# An antibody Fv against the BRCT domain of a DNA ligase

The target was the BRCT domain of DNA ligase from the salt-loving archaeon Haloquadratum walsbyi.

Target sequence: TTNAPLSDLTFVFTGSLSVPRTTATTYIERHGGNATGSVSSNTDYLVIGDNPGSTKRIDAERNDVPEIDETEFTELLAEHDDTLTWPP

The binder was an antibody Fv with a heavy chain (HC) and a light chain (LC), each numbered sequentially rather than by an antibody scheme.

Starting design: VH: EVQLVQSGAEVKKPGSSVKVSCKASGGSFSRSSISWVRQAPGQGLEWMGVIRPLYGTANYAQKFQGRVTITADESTSTAYMELSSLRSEDTAVYYCARFPSDTSGFEPRYYWGQGTLVTVSS VL: NFMLTQPHSVSESPGKTVTISCTRSSGDIGDNTVQWYQQRPGSAPTTVIYDDDKRPSGVPDRFSGSIDSSSNSASLTISGLKTEDEADYYCQSIDEDTGTWVFGGGTKLTVL

The two are predicted to dock like this:
């Protein structure tokens, strides 16, 4: 994977993160991933900030979607491409 | 246990600055968020901003943008809120509130400091 | 950018039940958790409900929280009212798009 290190990964964000939501979703899409507004069986990770939404967390549990905090998200990005930095 | 201990009350002149500290204990300071909230006499709660020490990033309410600076010192587990160009309407009790990380073993909710009265009078 | 609207005051007799509403003006109340804070005169706020309906350790079970999607609101319910419950109550959520807190205007609870 050259310029799409997050290819085939789908993320949902919930709660207050270190960046605005549009910054987070743009970042995912810029690197080839998908950012969606709701959790489904196609979601790979739910990224949680402060005050995460109850609906998204319930849906993540129901769909066996791993929940990761922002620190774990940073580590995940580095696993895919060590040049990816968070926050952007 | 999560504890937040704030610096003592201050009396300030208009036009000056105040810097309130908030020392946190319990859990990872860097992986938490620290918000600052103030309350003028007889008024409701007003959010001022937040810092996430791990990233060093702060986000401010628009009303305070340009006058407030929120910082953190990881070595002392202390957050700071500095408000400049003080006016009489800045007289308030200033609180810090901490949301510990989800992995800390603490309840995932806000824990409040005791408050710091800042009085601005000529 | 949304607002949280609370009644300015509510009152009820000891032993009775009161419900304080918190209505979100735009977006979905369920998008982010709602916290409820109790503030007695001269004291710092304390959390009485977090994550919509969870009580911190030490908060009596007569305090409960709920979400109603149809009215786009949260509610704090206090049963078996005691005079010590007389306080100001604030709801709070976040605007996750901007990362900012939103407080309700506060509700003064009088127990008479």
């Amino acid at each position: 994977t050259t310029n799409a290190p997050l290819s085939d990964l789908t993320f949902v964000f919930t709660g207050s993160l270190s960046v605005p939501r549009t910054t987070a979703t743009t970042y995912i899409e810029r690197h080839g991933g998908n950012a969606t507004g709701s959790v489904s069986s196609n979601t790979d990770y739910l990224v949680i900030g402060d005050n995460p939404g109850s609906t998204k967390r319930i849906d993540a549990e129901r769909n066996d979607v791993p929940e990761i905090d922002e620190t774990e998200f940073t580590e995940l990005l580095a696993e895919h491409d060590d040049t990816l930095t968070w926050p952007p | 246990e999560v504890q937040l201990v704030q610096s003592g009350a201050e009396v300030k002149k208009p036009g000056s600055s105040v810097k309130v500290s908030c020392k946190a204990s319990g859990g990872s300071f860097s992986r938490s968020s620290i918000s600052w909230v103030r309350q003028a006499p007889g008024q409701g709660l007003e959010w001022m901003g937040v810092i996430r020490p791990l990233y060093g990033t702060a986000n401010y309410a628009q009303k305070f943008q340009g006058r407030v600076t929120i910082t953190a010192d990881e070595s002392t587990s202390t957050a700071y809120m500095e408000l400049s160009s003080l006016r009489s309407e800045d007289t308030a009790v200033y609180y810090c509130a901490r949301f510990p990380s989800d992995t800390s073993g603490f309840e995932p909710r806000y824990y409040w400091g005791q408050g710091t009265l800042v009085t601005v009078s000529s | 950018n949304f607002m949280l609207t609370q009644p300015h005051s509510v009152s009820e007799s000891p032993g009775k039940t009161v419900t304080i509403s918190c209505t979100r003006s735009s977006g979905d109340i369920g998008d982010n958790t709602v916290q409820w804070y109790q503030q007695r005169p001269g004291s710092a706020p304390t959390t009485v409900i977090y994550d919509d309906d969870k009580r911190p350790s030490g908060v009596p079970d007569r305090f409960s929280g709920s979400i109603d999607s149809s009215s786009n609101s949260a509610s704090l319910t206090i049963s078996g009212l005691k005079t010590e419950d007389e306080a100001d109550y604030y709801c709070q959520s976040i605007d996750e798009d901007t990362g900012t807190w939103v407080f309700g205007g506060g509700t003064k609870l009088t127990v008479l």

The site centred on two target loops, Gly15 to Pro20 and Gly49 to Gly53, bordered by helical residues including Arg21, Lys56, Arg57, Glu70 and Thr71. All structures and effects on binding were computed, not measured. Each mutant was built from, and compared with, the best design so far, called the template.

## The HC CDR2 and LC CDR1 loops

The mutant combining HC R52Y and LC G99L was predicted to bind less tightly than the starting template. HC Arg52 had formed a salt bridge with target Asp50, hydrogen-bonded to Ser16 and lain against Leu17 and Ser18, while LC Gly99 only grazed target Ser16. Tyrosine cannot replace that charge pairing, but the mutant could not be placed reliably on the target, so neither swap could be singled out.

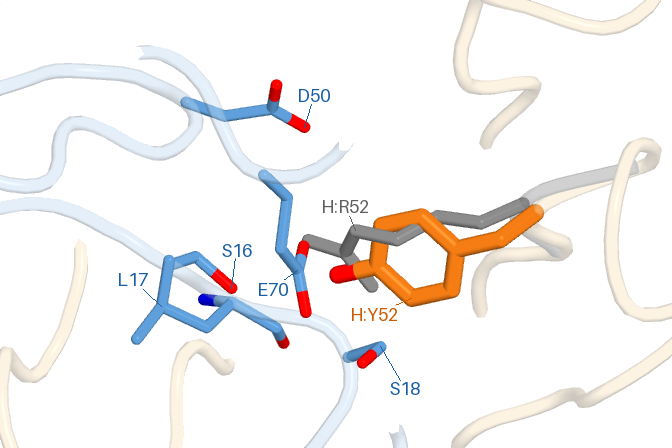
HC R52Y laid onto the template's pose, with the old side chain gray, the new one orange, and target Ser16, Leu17, Ser18, Asp50 and Glu70 blue. Each close-up shows one of several predicted models, with close polar atoms joined by dashes; a bond that most other predictions lack is treated as absent in the text.

In predicted binding, the HC Y55L mutant was essentially unchanged. Tyrosine had rested against target Ser18, Glu70 and Pro87 and hydrogen-bonded to the Thr71 backbone. Leucine kept the packing with Glu70 and Pro87, and HC Arg52 gained a salt bridge to target Glu70, which may have offset the losses. The template kept its tyrosine.

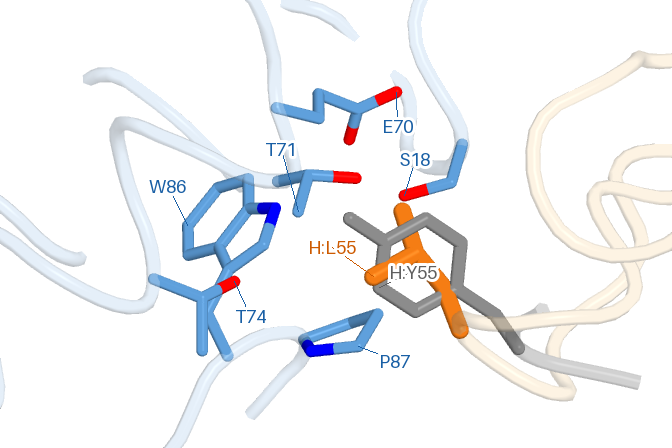
HC Y55L beside target Ser18, Glu70, Thr71 and Pro87.

LC G30A was predicted to preserve affinity. Glycine had skimmed target Gly53, Ser54 and Thr55, whereas alanine made backbone-to-backbone hydrogen bonds with Ser54 and Thr55. These brought no evident advantage, and the swap was not retained.

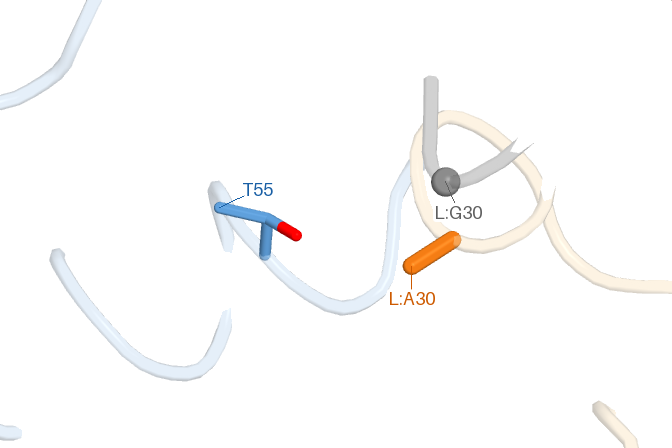
LC G30A next to target Thr55.

## The HC CDR3 loop and the edges of the site

The computed effect of HC D102R on affinity was beneficial. Aspartate had formed a salt bridge with target Arg57. Arginine instead lay against target Ile48 and Pro52 and hydrogen-bonded to the Gly49 backbone. Its long aliphatic stem and hydrogen-donating tip apparently outweighed both the lost ion pair and the like charge of Arg57 nearby. This mutant became the template.

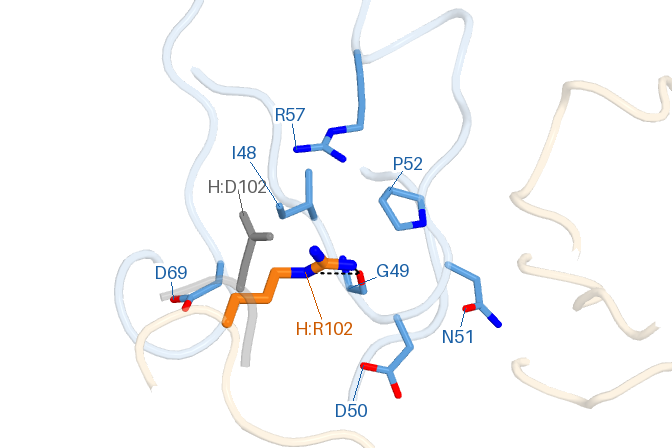
HC D102R among target Ile48, Gly49, Pro52 and Arg57.

Taken together, HC Y55T and HC Y110R gave a mutant expected to bind less tightly than the template. Threonine at HC 55 still reached target Pro87 but gave up the packing with Ser18 and Glu70 and the hydrogen bonds to the Glu70 and Thr71 backbone. Arginine at HC 110 kept a hydrogen bond to target Asn51 without the tyrosine's packing. Reduced coverage at either position could explain the decline, which came despite a new salt bridge from HC Arg102 to target Glu72. Neither swap was kept.

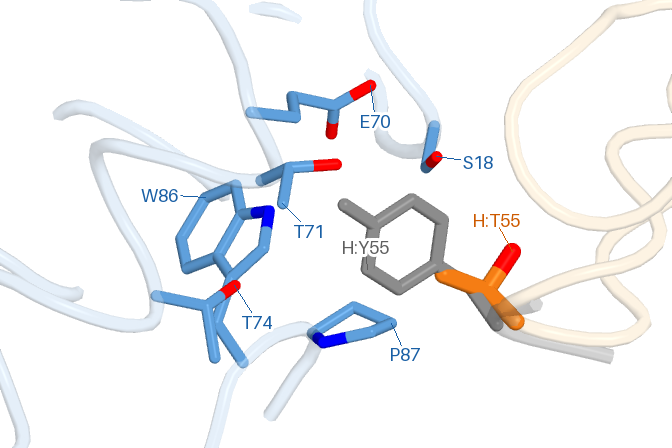
HC Y55T with target Ser18, Glu70, Thr71 and Pro87.

Modelled binding was about the same for the LC D97Q mutant. Aspartate and glutamine each made a backbone-to-backbone hydrogen bond with target Arg21, and glutamine added some packing against it. The interaction probably rested on the main chain, leaving the side-chain charge dispensable. The template stood.

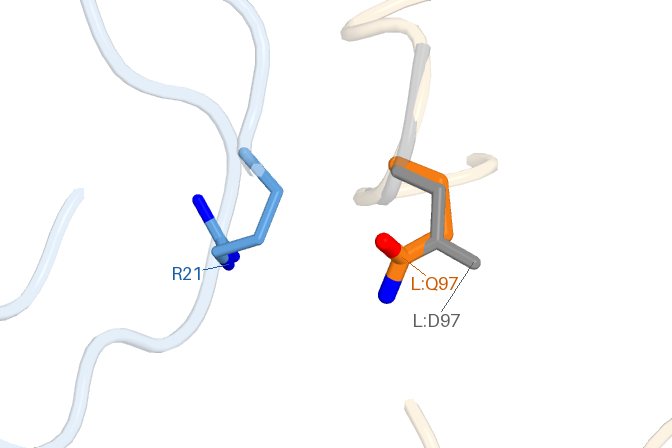
LC D97Q beside target Arg21.

HC Y110N, compared with the template, was predicted to leave affinity roughly intact. Tyrosine had packed against and hydrogen-bonded to target Asn51, while asparagine made no lasting contact. LC Asp51, however, gained a salt bridge with target Arg57. Either the tyrosine contributed little or that new pairing compensated. The swap was not carried forward.

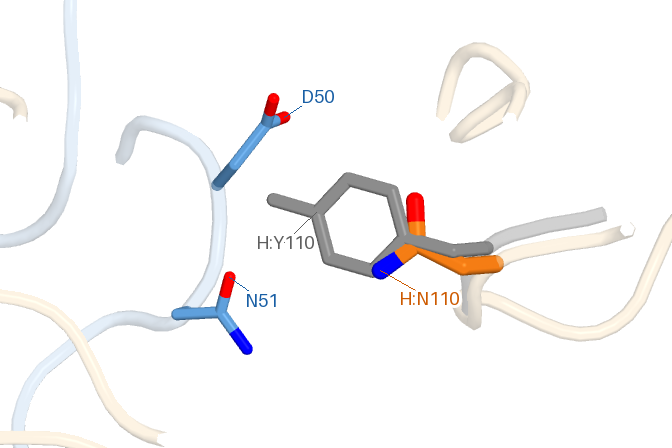
HC Y110N near target Asp50 and Asn51.

## The target's Ser16 and Asn51 loops

For HC R52H with LC G99N, the predicted effect on affinity was favorable. Histidine retained only the packing with target Ser18, surrendering arginine's salt bridge to Asp50 and its hydrogen bonds to Ser16 and Leu17. LC Asn99, where glycine had hardly reached the target, now hydrogen-bonded to target Ser16 and the Leu17 backbone. The small amide plausibly took over the polar contacts with this loop, although the swaps were not tested separately. Both entered the template.

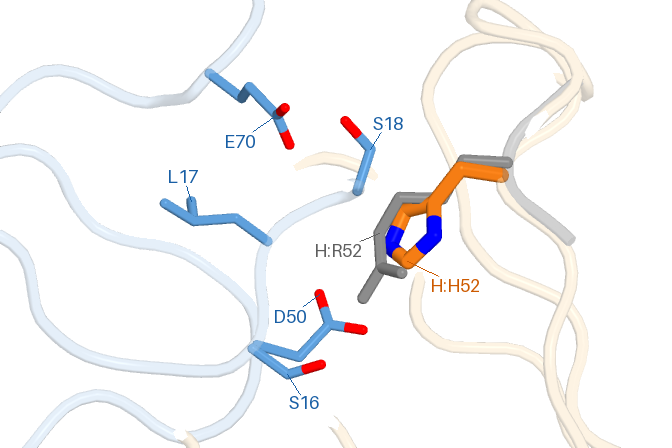
HC R52H facing target Ser16, Leu17, Ser18 and Asp50.

Taken alone, LC T33G was predicted to give tighter binding than the template. Threonine had hydrogen-bonded to and leaned on target Asn51, whereas glycine bonded to it backbone to backbone. Next door, LC Asp31 gained a main-chain hydrogen bond to target Thr14, and LC Asn32 bonded to the target Gly15 backbone. HC Tyr110 also found target Asp50, though HC Tyr55 lost some contacts. Removing the branched side chain may have let the LC loop settle closer to the target. The glycine was adopted.

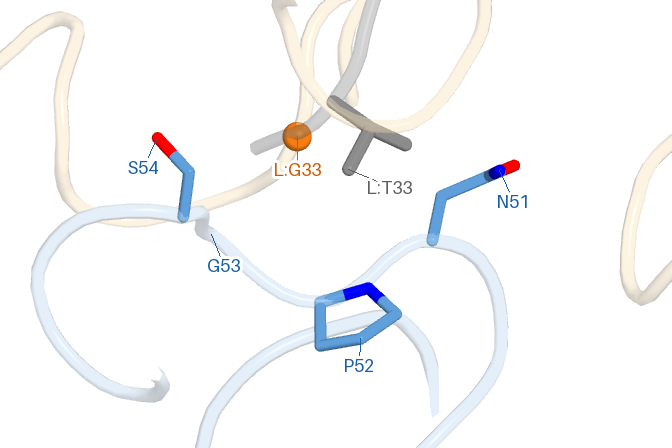
LC T33G against target Asn51, Pro52, Gly53 and Ser54.

In computed binding, the mutant carrying HC F99H and LC G33A was little changed. Histidine kept phenylalanine's packing with target Asp50 and added a hydrogen bond to it. Alanine kept the backbone bond to target Asn51, packed against that residue and also made a main-chain contact with Pro52. Meanwhile, hydrogen bonds from elsewhere in the binder to target Thr14, Gly49 and Asp50 disappeared, so gains and losses may have cancelled. Neither swap was taken up.

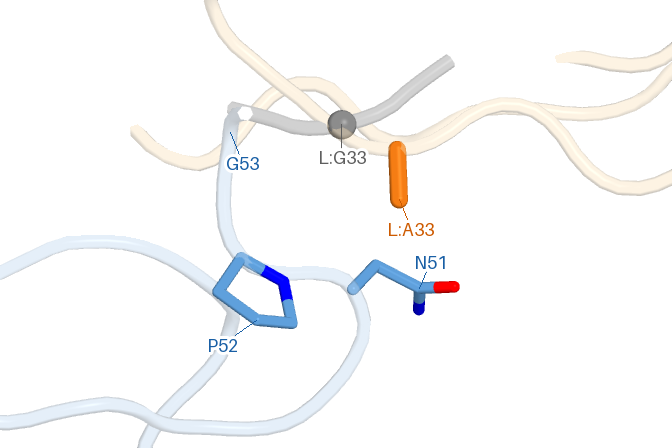
LC G33A alongside target Asn51, Pro52 and Gly53.

LC G30H was expected to maintain the template's affinity. Where glycine had brushed target Gly53, histidine made a backbone-to-backbone hydrogen bond with Ser54. HC Tyr55 regained contacts with target Glu70, Thr74 and Trp86, but the bonds to Thr14, Gly49 and Asp50 were again lost. Contacts seemed merely to have been redistributed, and glycine stayed.

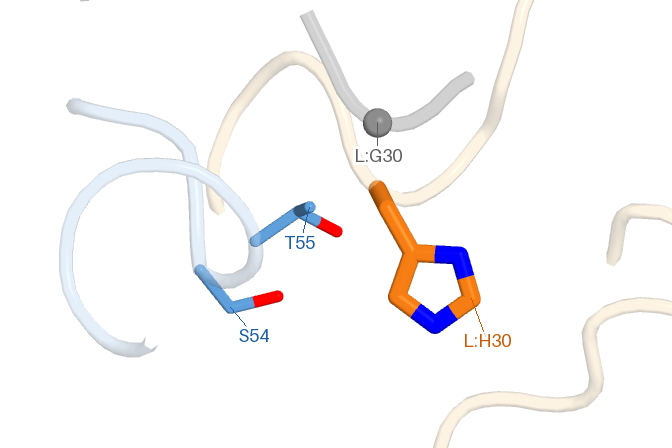
LC G30H near target Ser54 and Thr55.

The predicted effect of HC S33K with LC G33L was strongly detrimental. HC Ser33 had hydrogen-bonded to target Asp50, and LC Gly33 to the backbone of target Asn51. No dependable arrangement of the complex emerged for this mutant. Large side chains in place of small ones may have crowded that target loop, even though lysine could in principle pair with Asp50. Either swap could have been responsible, and both were dropped.

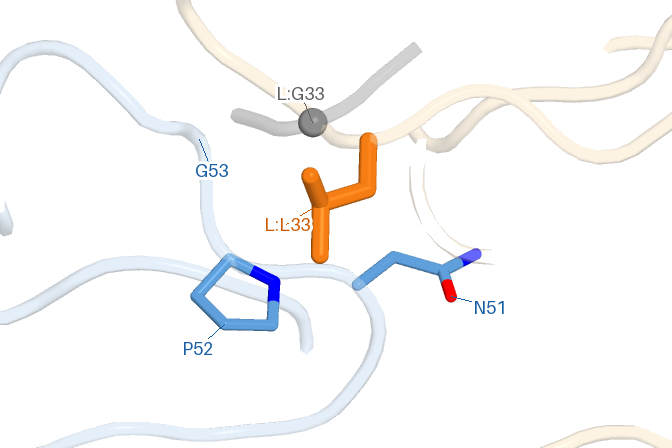
LC G33L with target Asn51, Pro52 and Gly53.

## The LC loops around target Arg21

The mutant bearing HC H52R and LC E96S was modelled as binding more tightly than the template. Histidine had touched only target Ser18, and the restored arginine recovered the salt bridge with Asp50 and hydrogen bonds to Ser16 and the Leu17 backbone. LC Ser96 kept glutamate's backbone bond and packing with target Arg21 and added a further hydrogen bond to it. LC Asp31 also gained salt bridges with target Arg21 and Lys56, perhaps because a competing carboxylate had gone. The share owed to each swap was unresolved, and both passed into the template.

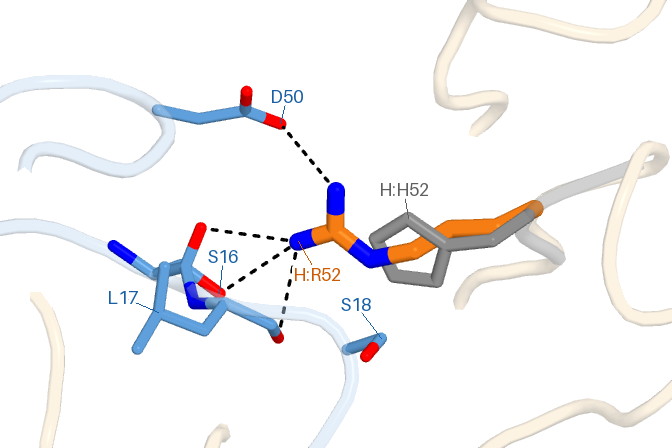
HC H52R facing target Ser16, Leu17, Ser18 and Asp50.

With HC Y110P and LC S96E, predicted binding was impaired. Tyrosine and proline alike made only glancing contact near target Asn51, although proline could have altered the shape of the HC loop. Glutamate lacked serine's extra hydrogen bond to target Arg21. LC Asn32 also released that arginine, and LC Asp31 lost its salt bridges to target Arg21 and Lys56. This fitted the idea of competing carboxylates without proving it, and the template was left as it was.

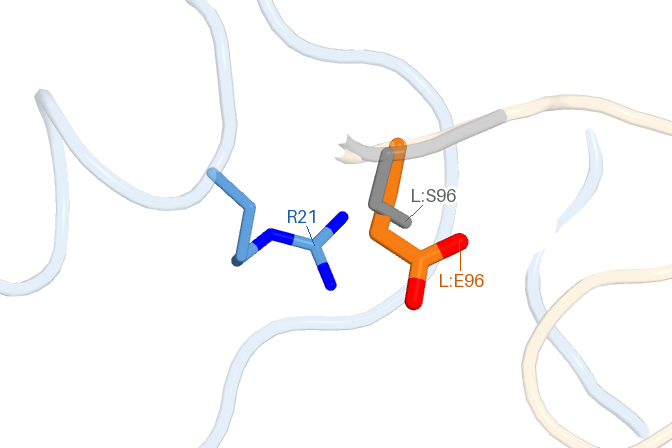
LC S96E beside target Arg21.

LC G30L, compared with the template, was predicted to reduce affinity sharply. Glycine had lain at the fringe of target Gly53 and Lys56. Leucine packed against target Thr55, but LC Asp31 lost its salt bridges and HC Arg102 its bond to the target Gly49 backbone. Size alone was an unlikely cause, since alanine and histidine had been tolerated here. Those swaps, however, were made in templates without the Asp31 salt bridges, so leucine may have disturbed a loop arrangement that had since become valuable. Glycine was retained.

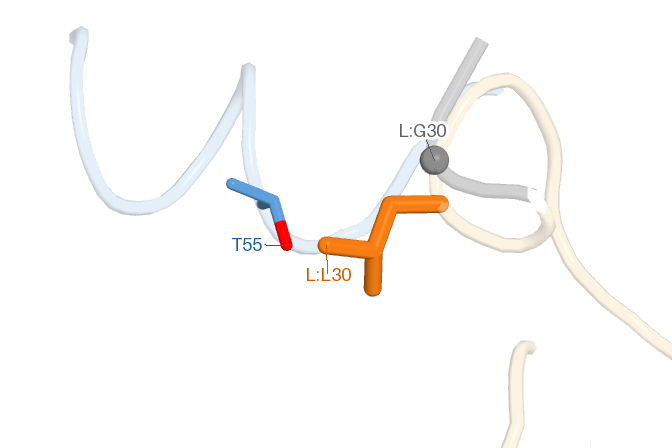
LC G30L next to target Thr55.

The expected effect of LC N32S with LC I94L on affinity was detrimental. LC Asn32 had hydrogen-bonded to target Arg21 and the Gly15 backbone, whereas the shorter serine only skimmed Asn51, Pro52 and Gly53. Leucine extended isoleucine's packing from target Ser16 to Gly15 and Asn51, yet LC Asp31 lost its bond to target Thr14 and its salt bridge with Arg21. The added packing seemingly did not repay the damaged polar network, though neither swap was isolated. Both were set aside.

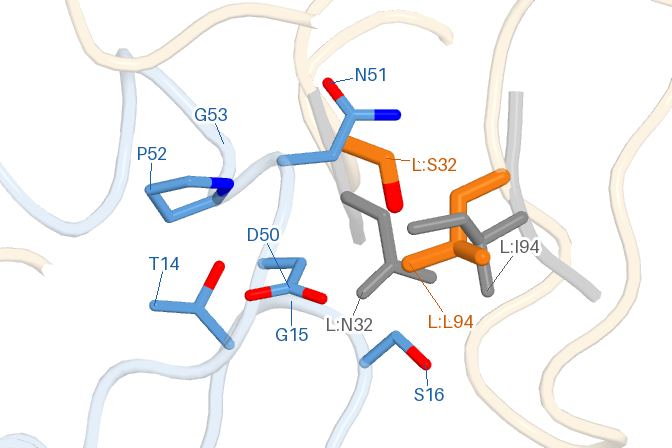
LC I94L and LC N32S among target Thr14, Gly15, Ser16, Asn51, Pro52 and Gly53.

## The interface as a whole

The best design overall was the template produced by HC H52R and LC E96S. It differed from the start by HC D102R and LC T33G, E96S and G99N, and its predicted binding was far better.

Final design: VH: EVQLVQSGAEVKKPGSSVKVSCKASGGSFSRSSISWVRQAPGQGLEWMGVIRPLYGTANYAQKFQGRVTITADESTSTAYMELSSLRSEDTAVYYCARFPSRTSGFEPRYYWGQGTLVTVSS VL: NFMLTQPHSVSESPGKTVTISCTRSSGDIGDNGVQWYQQRPGSAPTTVIYDDDKRPSGVPDRFSGSIDSSSNSASLTISGLKTEDEADYYCQSIDSDTNTWVFGGGTKLTVL

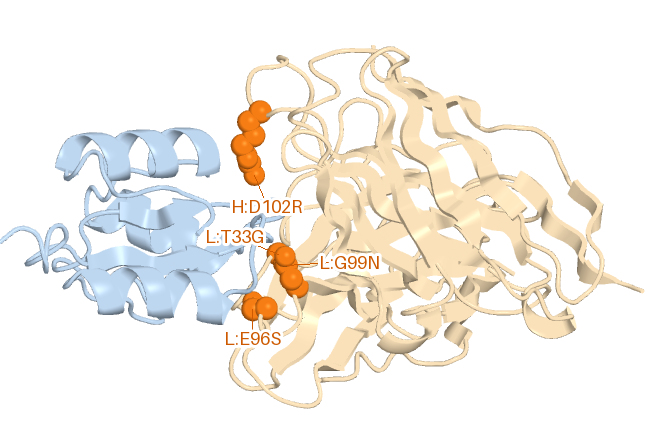
The final complex, with the target pale blue, the binder pale orange and side chains that differ from the start as orange spheres.

The predictions favored a largely polar grip on both target loops, much of it directed at their backbone. At the loop carrying target Asp50 and Asn51, they preferred a long arginine at HC 102, reaching target Ile48 and Gly49, and a minimal residue at LC 33, where glycine served and alanine was tolerated in a paired swap. HC Ser33 and Phe99 and LC Gln35 and Asp51 completed that grip. At the target's Ser16 loop, the best combination was arginine at HC 52, also paired with target Asp50, and a small amide at LC 99. Around target Arg21 and Lys56, the predictions favored a carboxylate at LC 31, supported by asparagine at LC 32 and a small neutral hydroxyl at LC 96.

HC 55, HC 110 and LC 97 each tolerated a single swap without benefit. The predictions argued against leucine at LC 30 and, on the less direct evidence of paired swaps, against bulk at HC 33 and LC 33 or an acid at LC 96. Added hydrophobic packing was not favored where it came at the cost of the polar network around target Arg21.